# Side-chain changes in a nanobody designed against ferrous iron transport protein A

The target is ferrous iron transport protein A from Eubacteriales.

Target sequence: MKENLHATKKANALCDLKKGQFGCVNGLDSSEGMNRRLQDIGLIEGTTVECVQLSPGGELAAYLVRGAVMALRTEDAAKVYINKM

Starting nanobody, numbered sequentially rather than by an antibody scheme: QVQLVESGGGSVQAGGSLRLSCAASGSTSSVYAYGWFRQAPGKEREGVAALVIGIDYTYYADSVKGRFTVSLDNAKNTVYLQMNSLKPEDTALYYCAAAGRSFLIIRDPSSYDYWGQGTQVTVSA

Computed backbone of the complex, before any changes:
Amino acid sequence: MKENLHATKKANALCDLKKGQFGCVNGLDSSEGMNRRLQDIGLIEGTTVECVQLSPGGELAAYLVRGAVMALRTEDAAKVYINKM
Amino acid sequence: QVQLVESGGGSVQAGGSLRLSCAASGSTSSVYAYGWFRQAPGKEREGVAALVIGIDYTYYADSVKGRFTVSLDNAKNTVYLQMNSLKPEDTALYYCAAAGRSFLIIRDPSSYDYWGQGTQVTVSA
């Protein structure tokens, strides 16, 4: 039995959100520069993020973070960890 | 590797309409977003409208919501900005921009990789 709460918390990523779903950020696992850019728009632990639209192929999505909309490829969204709400 | 050419600017009286066009050529398959920006004399360049290709998502600055519409003609690789109910404060040099590489903060000009030369829009009182 795995009892590592951190591993369980990091099982969900921003790219798992469907249109209209919300998540609460609990970590970032991108490059240092990318993490800084994401944090500058408010993508920090505890911040609520909404998926506002998905591409049909699932390669790209738009997210609302503190009133700013960002478009993020799935490979980048996979490195933003969330608790699904 | 993407070239953008704006057209359709000009002079119009307040309350009038204009449609801007932005013809994209080159490696356009890598482009995932187009944006319209504007810069008035003595002011910073600001985001006006944008769309994200494949997501059916559009952005508008508060100052233009309900008056401006951005659209894309995929067959022509041409982005349009329909501007209705124009006001003197809409007077500016309007730029088309495209994003293809980094993640995009839609209203942030630094997120866009390719830029056109701009087309002037002048709205007289």
């Amino acid at each position: 039995m795995k009892e590592n709460l951190h591993a369980t918390k990091k099982a969900n990523a921003l790219c798992d959100l469907k249109k209209g779903q919300f998540g609460c950020v609990n970590g970032l696992d991108s490059s240092e520069g990318m993490n800084r850019r994401l944090q500058d728009i408010g993508l920090i632990e505890g911040t609520t993020v909404e998926c506002v639209q998905l591409s049909p192929g699932g390669e790209l999505a738009a997210y609302l973070v503190r009133g700013a909309v960002m478009a993020l490829r799935t490979e980048d969204a996979a490195k933003v960890y969330i608790n699904k709400m | 590797q993407v070239q953008l050419v704006e057209s359709g600017g000009g002079s119009v009286q307040a309350g009038g309409s204009l449609r801007l066009s932005c013809a994209a050529s080159g490696s356009t398959s890598s482009v995932y977003a187009y944006g319209w920006f504007r810069q008035a004399p003595g002011k910073e360049r600001e985001g006006v409208a944008a769309l994200v290709i494949g997501i059916d998502y559009t952005y508008y600055a508060d100052s233009v919501k309900g008056r401006f519409t951005v659209s894309l003609d995929n067959a022509k690789n041409t982005v349009y900005l329909q501007m209705n109910s124009l006001k003197p404060e809409d007077t500016a040099l309007y730029y088309c921009a495209a994003a293809g590489r980094s993640f995009l903060i839609i209203r942030d000009p630094s997120s866009y990789d390719y830029w056109g030369q701009g087309t002037q829009v002048t709205v007289s009182a």

All structures and effects on binding described here are computed estimates, and none has been measured.

(1) The Gly54→Asp/Tyr57→Phe/Ile105→Leu variant is predicted to leave the binder about as able to bind the target. In CDR2, Asp54 only grazes target Ser55 and Pro56, as glycine does, while Phe57 keeps target Gln53 and Val69 but loses target Val52. In CDR3, Leu105 retains target Ile41 and adds Met70. These small changes may offset one another, and the starting design remains the parent sequence.

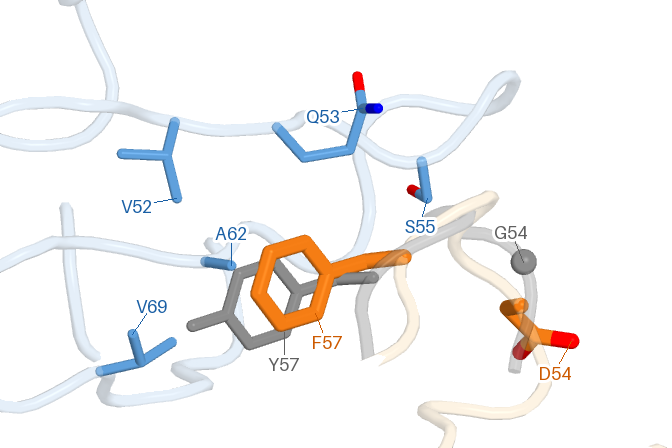
Tyr57→Phe and Gly54→Asp near target Val52, Gln53, Ser55 and Val69, with old side chains gray, new ones orange and target residues blue. Here and below, any dashes link polar atoms that lie close in one sampled model; the description keeps to bonds found in a majority of the models.

(2) Modelling places Ser30→Thr/Tyr32→Arg/Leu104→Phe far below the parent sequence. No reliable complex emerges, so the new contacts are unknown. In the parent, Tyr32 of CDR1 rests against target Leu60 and Arg73, and an arginine there might be repelled by Arg73, although the other mutations could also contribute.

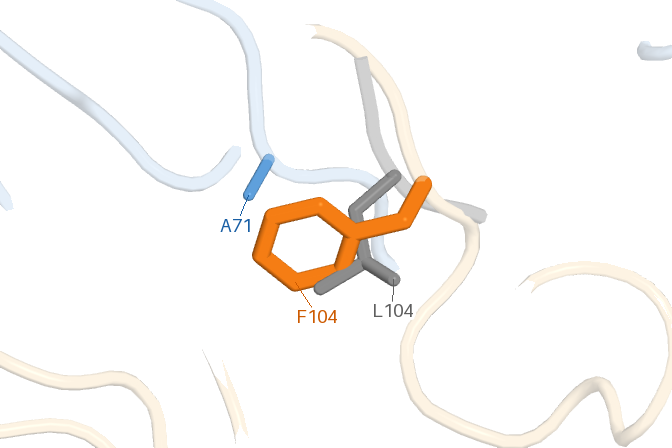
Leu104→Phe beside target Ala71.

(3) Predicted binding strength for Gly54→Ser/Ala99→Leu/Phe103→Pro seems level with that of the parent sequence. Ser54 gains a hydrogen bond to target Glu59, and position 99 stays out of contact. Pro103 keeps target Met34, Leu38 and Leu72, exchanging Arg37 for Ile41, which suggests that this largely hydrophobic patch does not require an aromatic ring. The parent is retained.

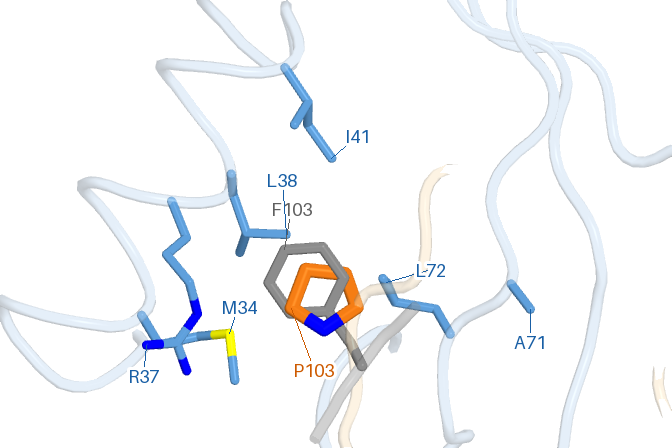
Phe103→Pro among target Met34, Arg37, Leu38, Ile41 and Leu72.

(4) The Tyr32→Arg/Val52→Arg/Gly54→Ala variant is expected to be far less able to bind, and cannot be positioned with confidence. Binder Val52 ordinarily lies against target Leu60 and Ala71, a nonpolar surface that probably suits a long, charged side chain poorly. Arg32 is also common to both variants so far that lack a dependable structure.

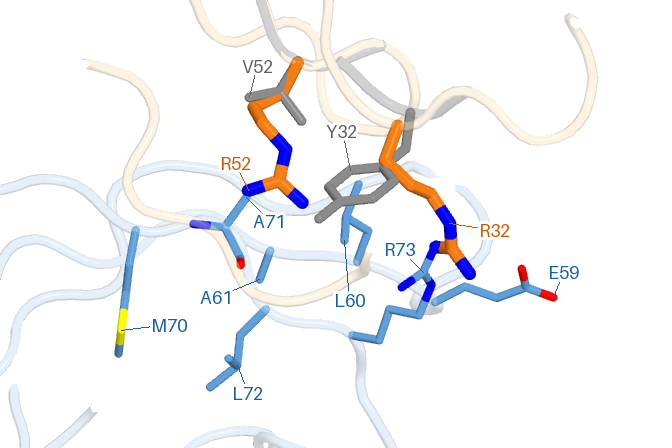
Val52→Arg and Tyr32→Arg laid onto the parent's pose, near target Leu60, Ala71 and Arg73.

(5) Arg101→Asp/Leu104→Phe is computed to lie far above the parent sequence, and replaces it. Arg101 only brushes target Arg73, a like charge, whereas Asp101 forms a salt bridge with target Arg37. Phe104 preserves leucine's packing and backbone hydrogen bond with target Ala71. Binder Ser102 gains a hydrogen bond to Arg73, while binder Tyr32 and Val52 loosen their packing. Charge complementarity is a plausible explanation, but the larger ring may share the credit.

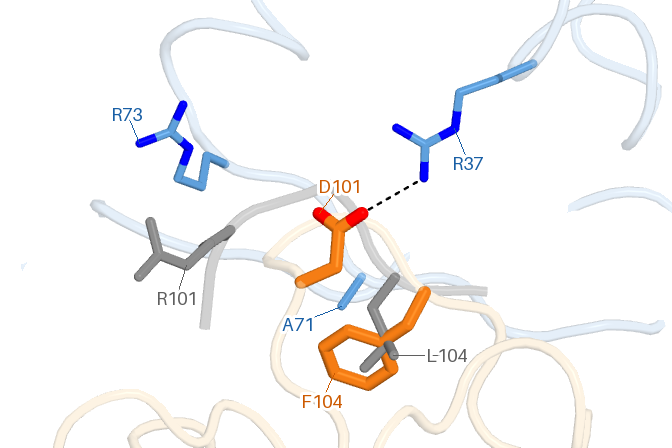
Leu104→Phe and Arg101→Asp with target Arg37, Ala71 and Arg73.

(6) Modelled binding for Gly54→Ala/Ile55→Val/Phe103→Met is weaker than for the new parent sequence. Ala54 reaches target Leu60, and Val55 keeps isoleucine's partners, including target Gln53, Ser55 and Leu60. Met103 occupies the same hydrophobic patch as phenylalanine but loses target Met70. Such modest differences do not identify the cause.

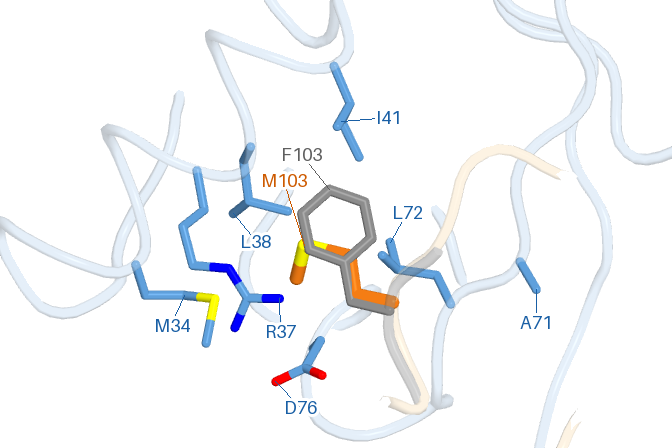
Phe103→Met among target Met34, Arg37, Leu38, Ile41 and Leu72.

(7) The Ser102→Ala/Phe103→Tyr/Phe104→His variant is predicted to bind far less well, and yields no trustworthy structure. Alanine lacks the hydroxyl with which Ser102 can bond to target Arg73. The other mutations put polar groups where the parent meets target Leu38, Ile41 and Ala71, so any of these CDR3 changes might be disruptive.

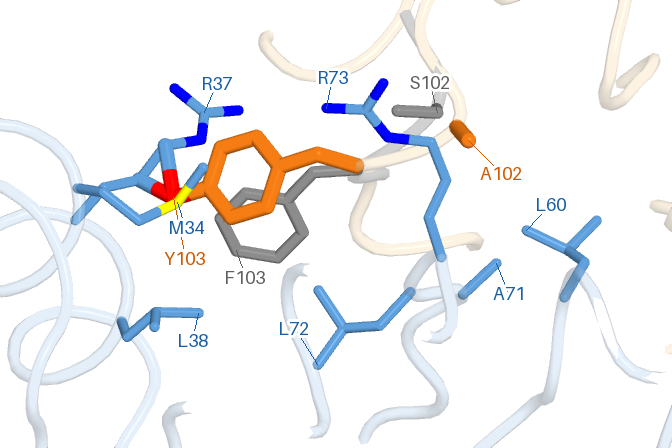
Phe103→Tyr and Ser102→Ala near target Met34, Leu38, Leu72 and Arg73.

(8) Prediction puts Val52→Ile/Gly100→Thr/Phe103→Met above the parent sequence, and all three mutations are carried forward. Ile52 extends valine's light contact with target Leu60 to Ala62 and Ala71. Thr100 has no lasting target contact, though replacing glycine may stiffen CDR3. Met103 has the same partners as in variant 6, so the opposite outcomes probably reflect the accompanying mutations.

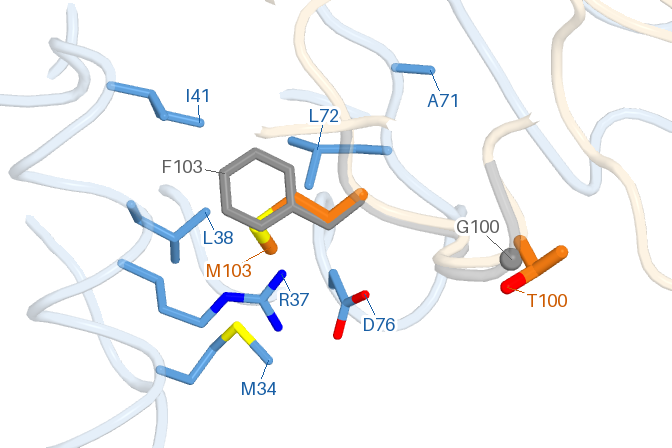
Phe103→Met and Gly100→Thr, with target Met34, Arg37, Leu38, Ile41 and Leu72.

(9) Computed affinity for Gly54→Glu/Asp56→Thr/Met103→Ile is far lower than for the parent sequence. Glu54 gains a salt bridge with target Arg73 and contact with Leu60, and Thr56 still hydrogen-bonds to target Gln53, though without packing against it. Ile103, however, gives up target Leu38, Ile41 and Leu72 while picking up Asp76. Losing this hydrophobic contact may cost more than the salt bridge returns.

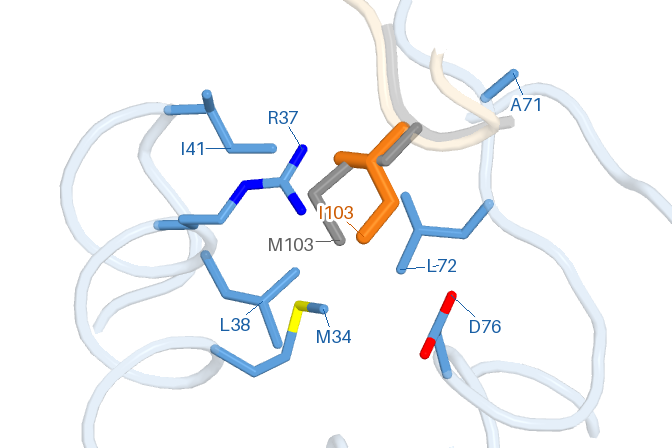
Met103→Ile near target Met34, Leu38, Ile41, Leu72 and Asp76.

(10) The Ile53→Met/Asp56→Asn/Phe104→His variant is expected to be much less able to bind. Met53 skims target Leu60 as before, Asn56 keeps the backbone hydrogen bond to target Gln53 but not the packing, and His104 retains phenylalanine's interactions with target Ala71. The contacts explain little, although a polar ring may be less suited to that nonpolar site.

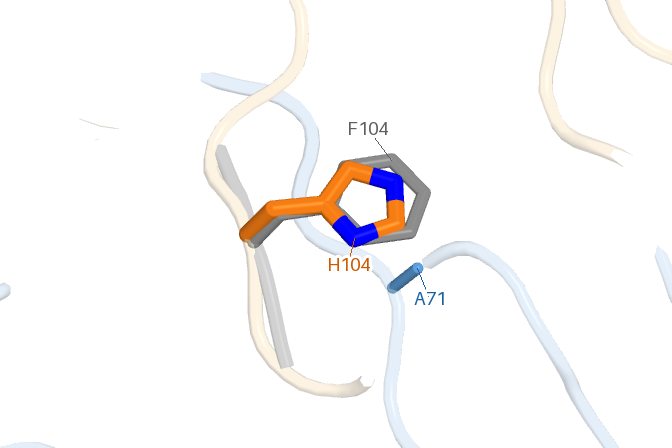
Phe104→His beside target Ala71.

(11) Asp101→Glu/Phe104→Val falls far below the parent sequence in the predictions. Glutamate keeps the negative charge but loses the salt bridge with target Arg37, suggesting that side-chain length matters. Valine maintains the backbone hydrogen bond to target Ala71 but no longer packs against it. Binder Ser102 and Met103 also lose their packing on target Arg73 and Met34, respectively.

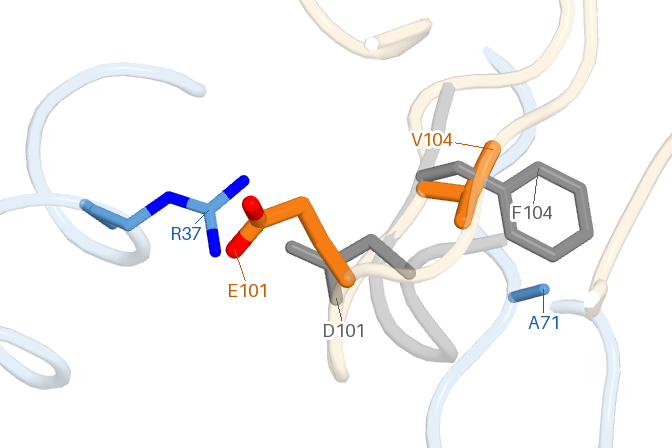
Phe104→Val and Asp101→Glu with target Arg37 and Ala71.

(12) Predicted binding for Tyr57→Trp/Met103→Gln/Arg107→Trp is far weaker than for the parent sequence, and its placement is uncertain. Glutamine resembles methionine in length but would bring an amide among target Met34, Leu38 and Ile41. The tryptophans may also be too bulky, since Tyr57 lies against target Val52 and Val69, and Arg107 against target Ala68.

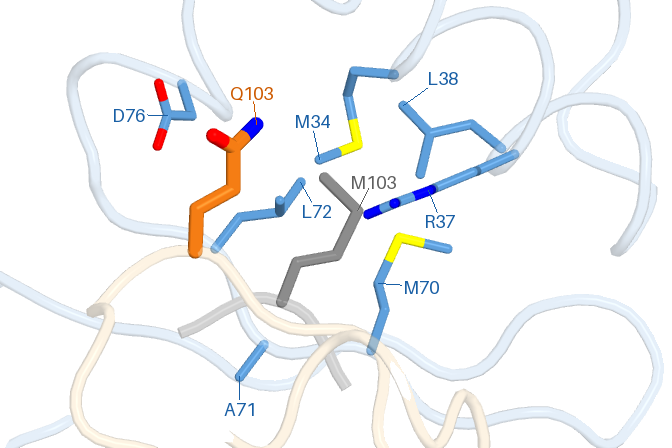
Met103→Gln near target Met34, Arg37, Leu38 and Leu72.

(13) The Gly54→Ser/Phe104→Leu/Ile105→Ser variant is modelled as far less able to bind. Ser54 makes only glancing contacts, and Leu104 keeps the interactions with target Ala71. Ser105 trades target Ile41 for Met70, and binder Asp56 loses its hydrogen bond to target Gln53. Since Ser54 is tolerated in variant 3, the smaller CDR3 side chains are the likelier cause.

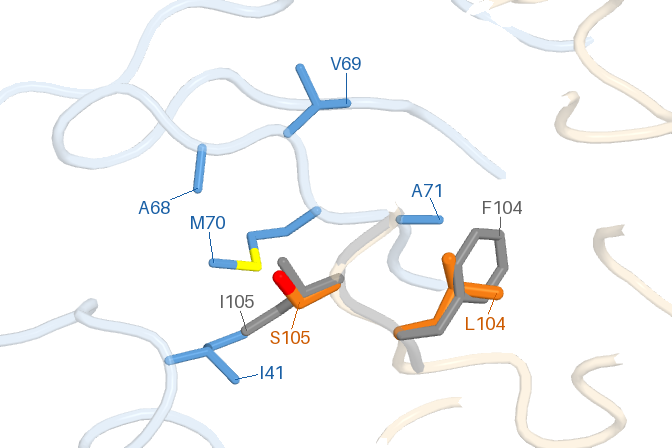
Phe104→Leu and Ile105→Ser near target Ile41, Met70 and Ala71.

(14) Modelling puts Gly54→Ala/Thr100→Arg/Phe104→Leu far beneath the parent sequence. Arg100 adds a backbone hydrogen bond to target Arg73 but brings like charges close, and Leu104 again holds target Ala71. Ala54 makes only faint contacts, while binder Ile55 loses target Leu60 and Ala61, and binder Asp56 its bond to Gln53. A shifted CDR2 may contribute, as may the recurring loss of phenylalanine.

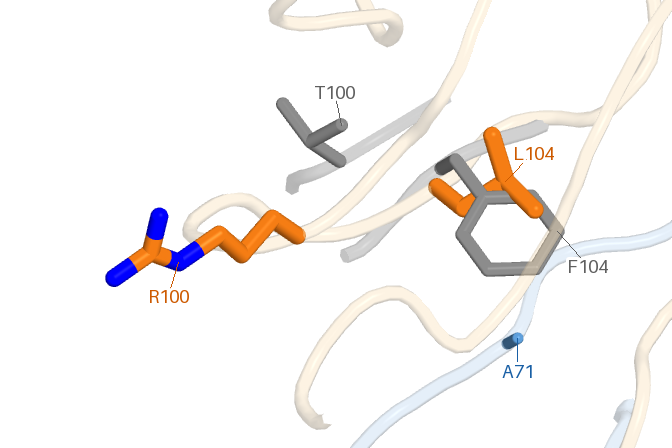
Phe104→Leu and Thr100→Arg, with target Ala71.

(15) Predicted binding strength for Ile55→Val/Arg107→Ser/Asp108→Ser is higher than for the parent sequence, and this variant succeeds it. Val55 keeps target Gln53, Ser55 and Leu60 but drops Leu54 and Ala61. Ser107 gives up arginine's packing on target Ala68 and its hydrogen bond to the Gly67 backbone, while position 108 remains out of contact. Binder Met103 gains target Asp76, but the contacts do not readily account for the improvement.

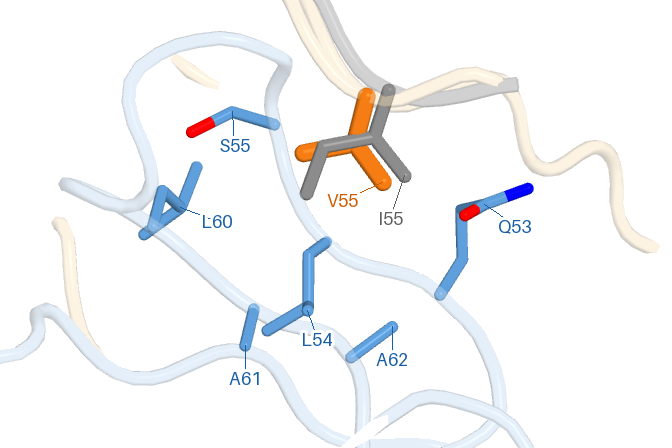
Ile55→Val near target Gln53, Leu54, Ser55, Leu60 and Ala61.

(16) The Gly54→Thr/Phe104→Asp/Ile105→Leu variant is expected to bind far more poorly, with no dependable complex. Leu105 is tolerated in variant 1, as are small polar residues at position 54 in variants 1 and 3. Suspicion therefore falls on Asp104, which would put a charge where phenylalanine covers target Ala71.

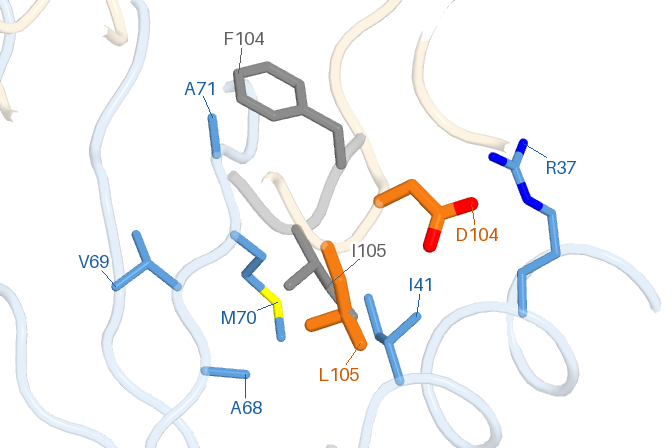
Ile105→Leu and Phe104→Asp near target Ile41, Val69, Met70 and Ala71.

(17) Tyr32→Ser/Tyr57→Leu/Ile105→Asp is computed to lie far below the parent sequence. Ser32 loses tyrosine's slight contact with target Leu60, and Leu57 keeps target Gln53 but not Val52 or Val69. Asp105, like Ser105 earlier, leaves target Ile41 for Met70, and binder Asp56 disengages from Gln53. Reduced hydrophobic contact in both CDR2 and CDR3 probably outweighs a new backbone hydrogen bond from binder Met103 to target Arg37.

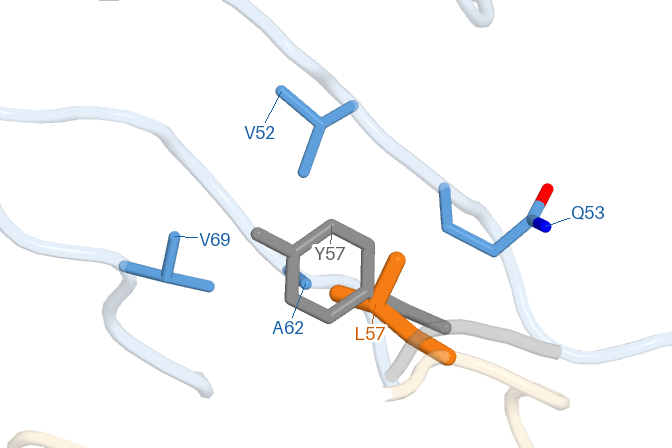
Tyr57→Leu near target Val52, Gln53, Ala62 and Val69.

(18) Modelled affinity for Ile52→Leu/Asp56→Gly/Ile106→Leu is far lower than for the parent sequence. Leu52 sits more firmly on target Leu60 and Ala71, but Gly56 loses all steady contact with target Gln53. Leu106 preserves the backbone hydrogen bond with target Val69 without isoleucine's packing. A more flexible CDR2 or the altered branching at position 106 could be responsible.

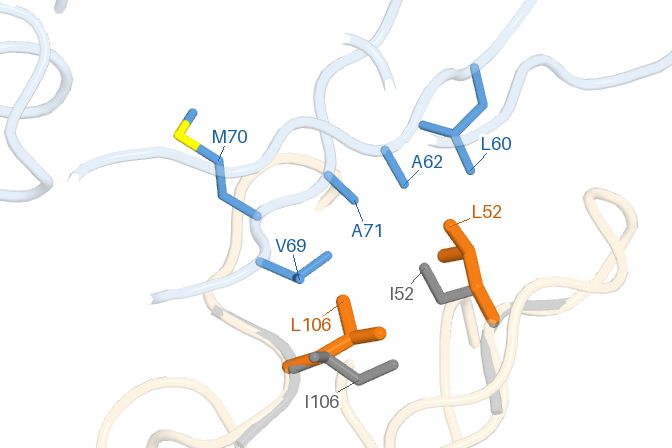
Ile52→Leu and Ile106→Leu near target Leu60, Val69 and Ala71.

(19) The Ile52→Val/Tyr57→Phe/Ile106→Tyr variant is predicted to be far less able to bind. Binder Val52 retains only a light touch on target Leu60, and binder Asp56 stops packing against target Gln53. Yet Phe57 adds target Ala62, and Tyr106 keeps its interactions with target Val69 while reaching Met70 and Ala71. The contacts leave the decline unexplained, although both replacements of Ile106 remove a β-branched residue that may favor an extended backbone.

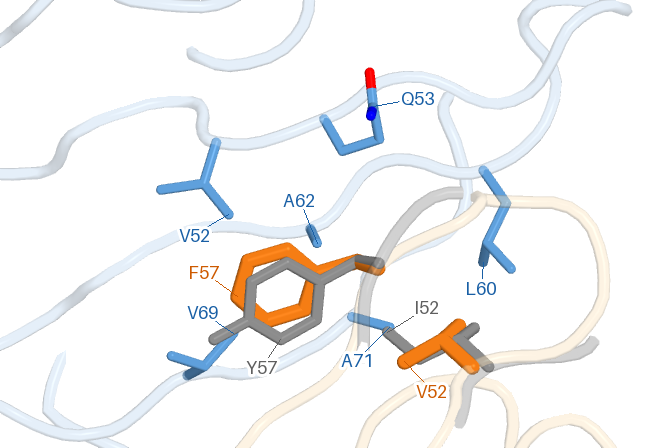
Tyr57→Phe and Ile52→Val near target Val52, Gln53, Leu60, Ala62 and Val69.

The best design overall is variant 15, which carries Val52→Ile/Ile55→Val/Gly100→Thr/Arg101→Asp/Phe103→Met/Leu104→Phe/Arg107→Ser/Asp108→Ser. It is predicted to bind far better than the starting nanobody, through a confidently modelled interface.

Final sequence: QVQLVESGGGSVQAGGSLRLSCAASGSTSSVYAYGWFRQAPGKEREGVAALIIGVDYTYYADSVKGRFTVSLDNAKNTVYLQMNSLKPEDTALYYCAAATDSMFIISSPSSYDYWGQGTQVTVSA

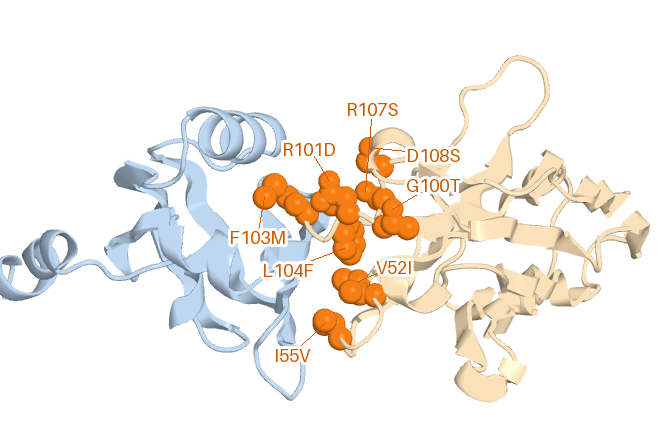
The final complex, with the target pale blue, the binder pale orange and side chains that differ from the start as orange spheres.

The predictions favor a CDR3 that pairs with the target strand through backbone hydrogen bonds, from binder position 104 to Ala71 and from 106 to Val69, with phenylalanine at 104 and isoleucine at 106. Binder position 103 appears to need a nonpolar side chain, such as methionine or phenylalanine, that reaches target Met34, Leu38 and Ile41. Position 105 is best kept aliphatic against Ile41. Alongside them, binder Asp101 pairs with target Arg37, and binder Ser102 lies against target Arg73. In CDR2, the favored residues are valine or isoleucine at 55 against target Leu60, aspartate at 56 beside target Gln53, and an aromatic ring such as tyrosine at 57 over target Val52 and Val69.

The predictions disfavor arginine at binder positions 32, 52 and 100, polar or charged side chains at 103 to 105, smaller ones at 104, and even conservative replacement of Asp56, Asp101 or Ile106. Because every variant combines mutations, these preferences remain inferences. Together they suggest that this target rewards well-fitted hydrophobic side chains along the paired backbone, and a well-placed acid beside Arg37, more than additional contacts as such.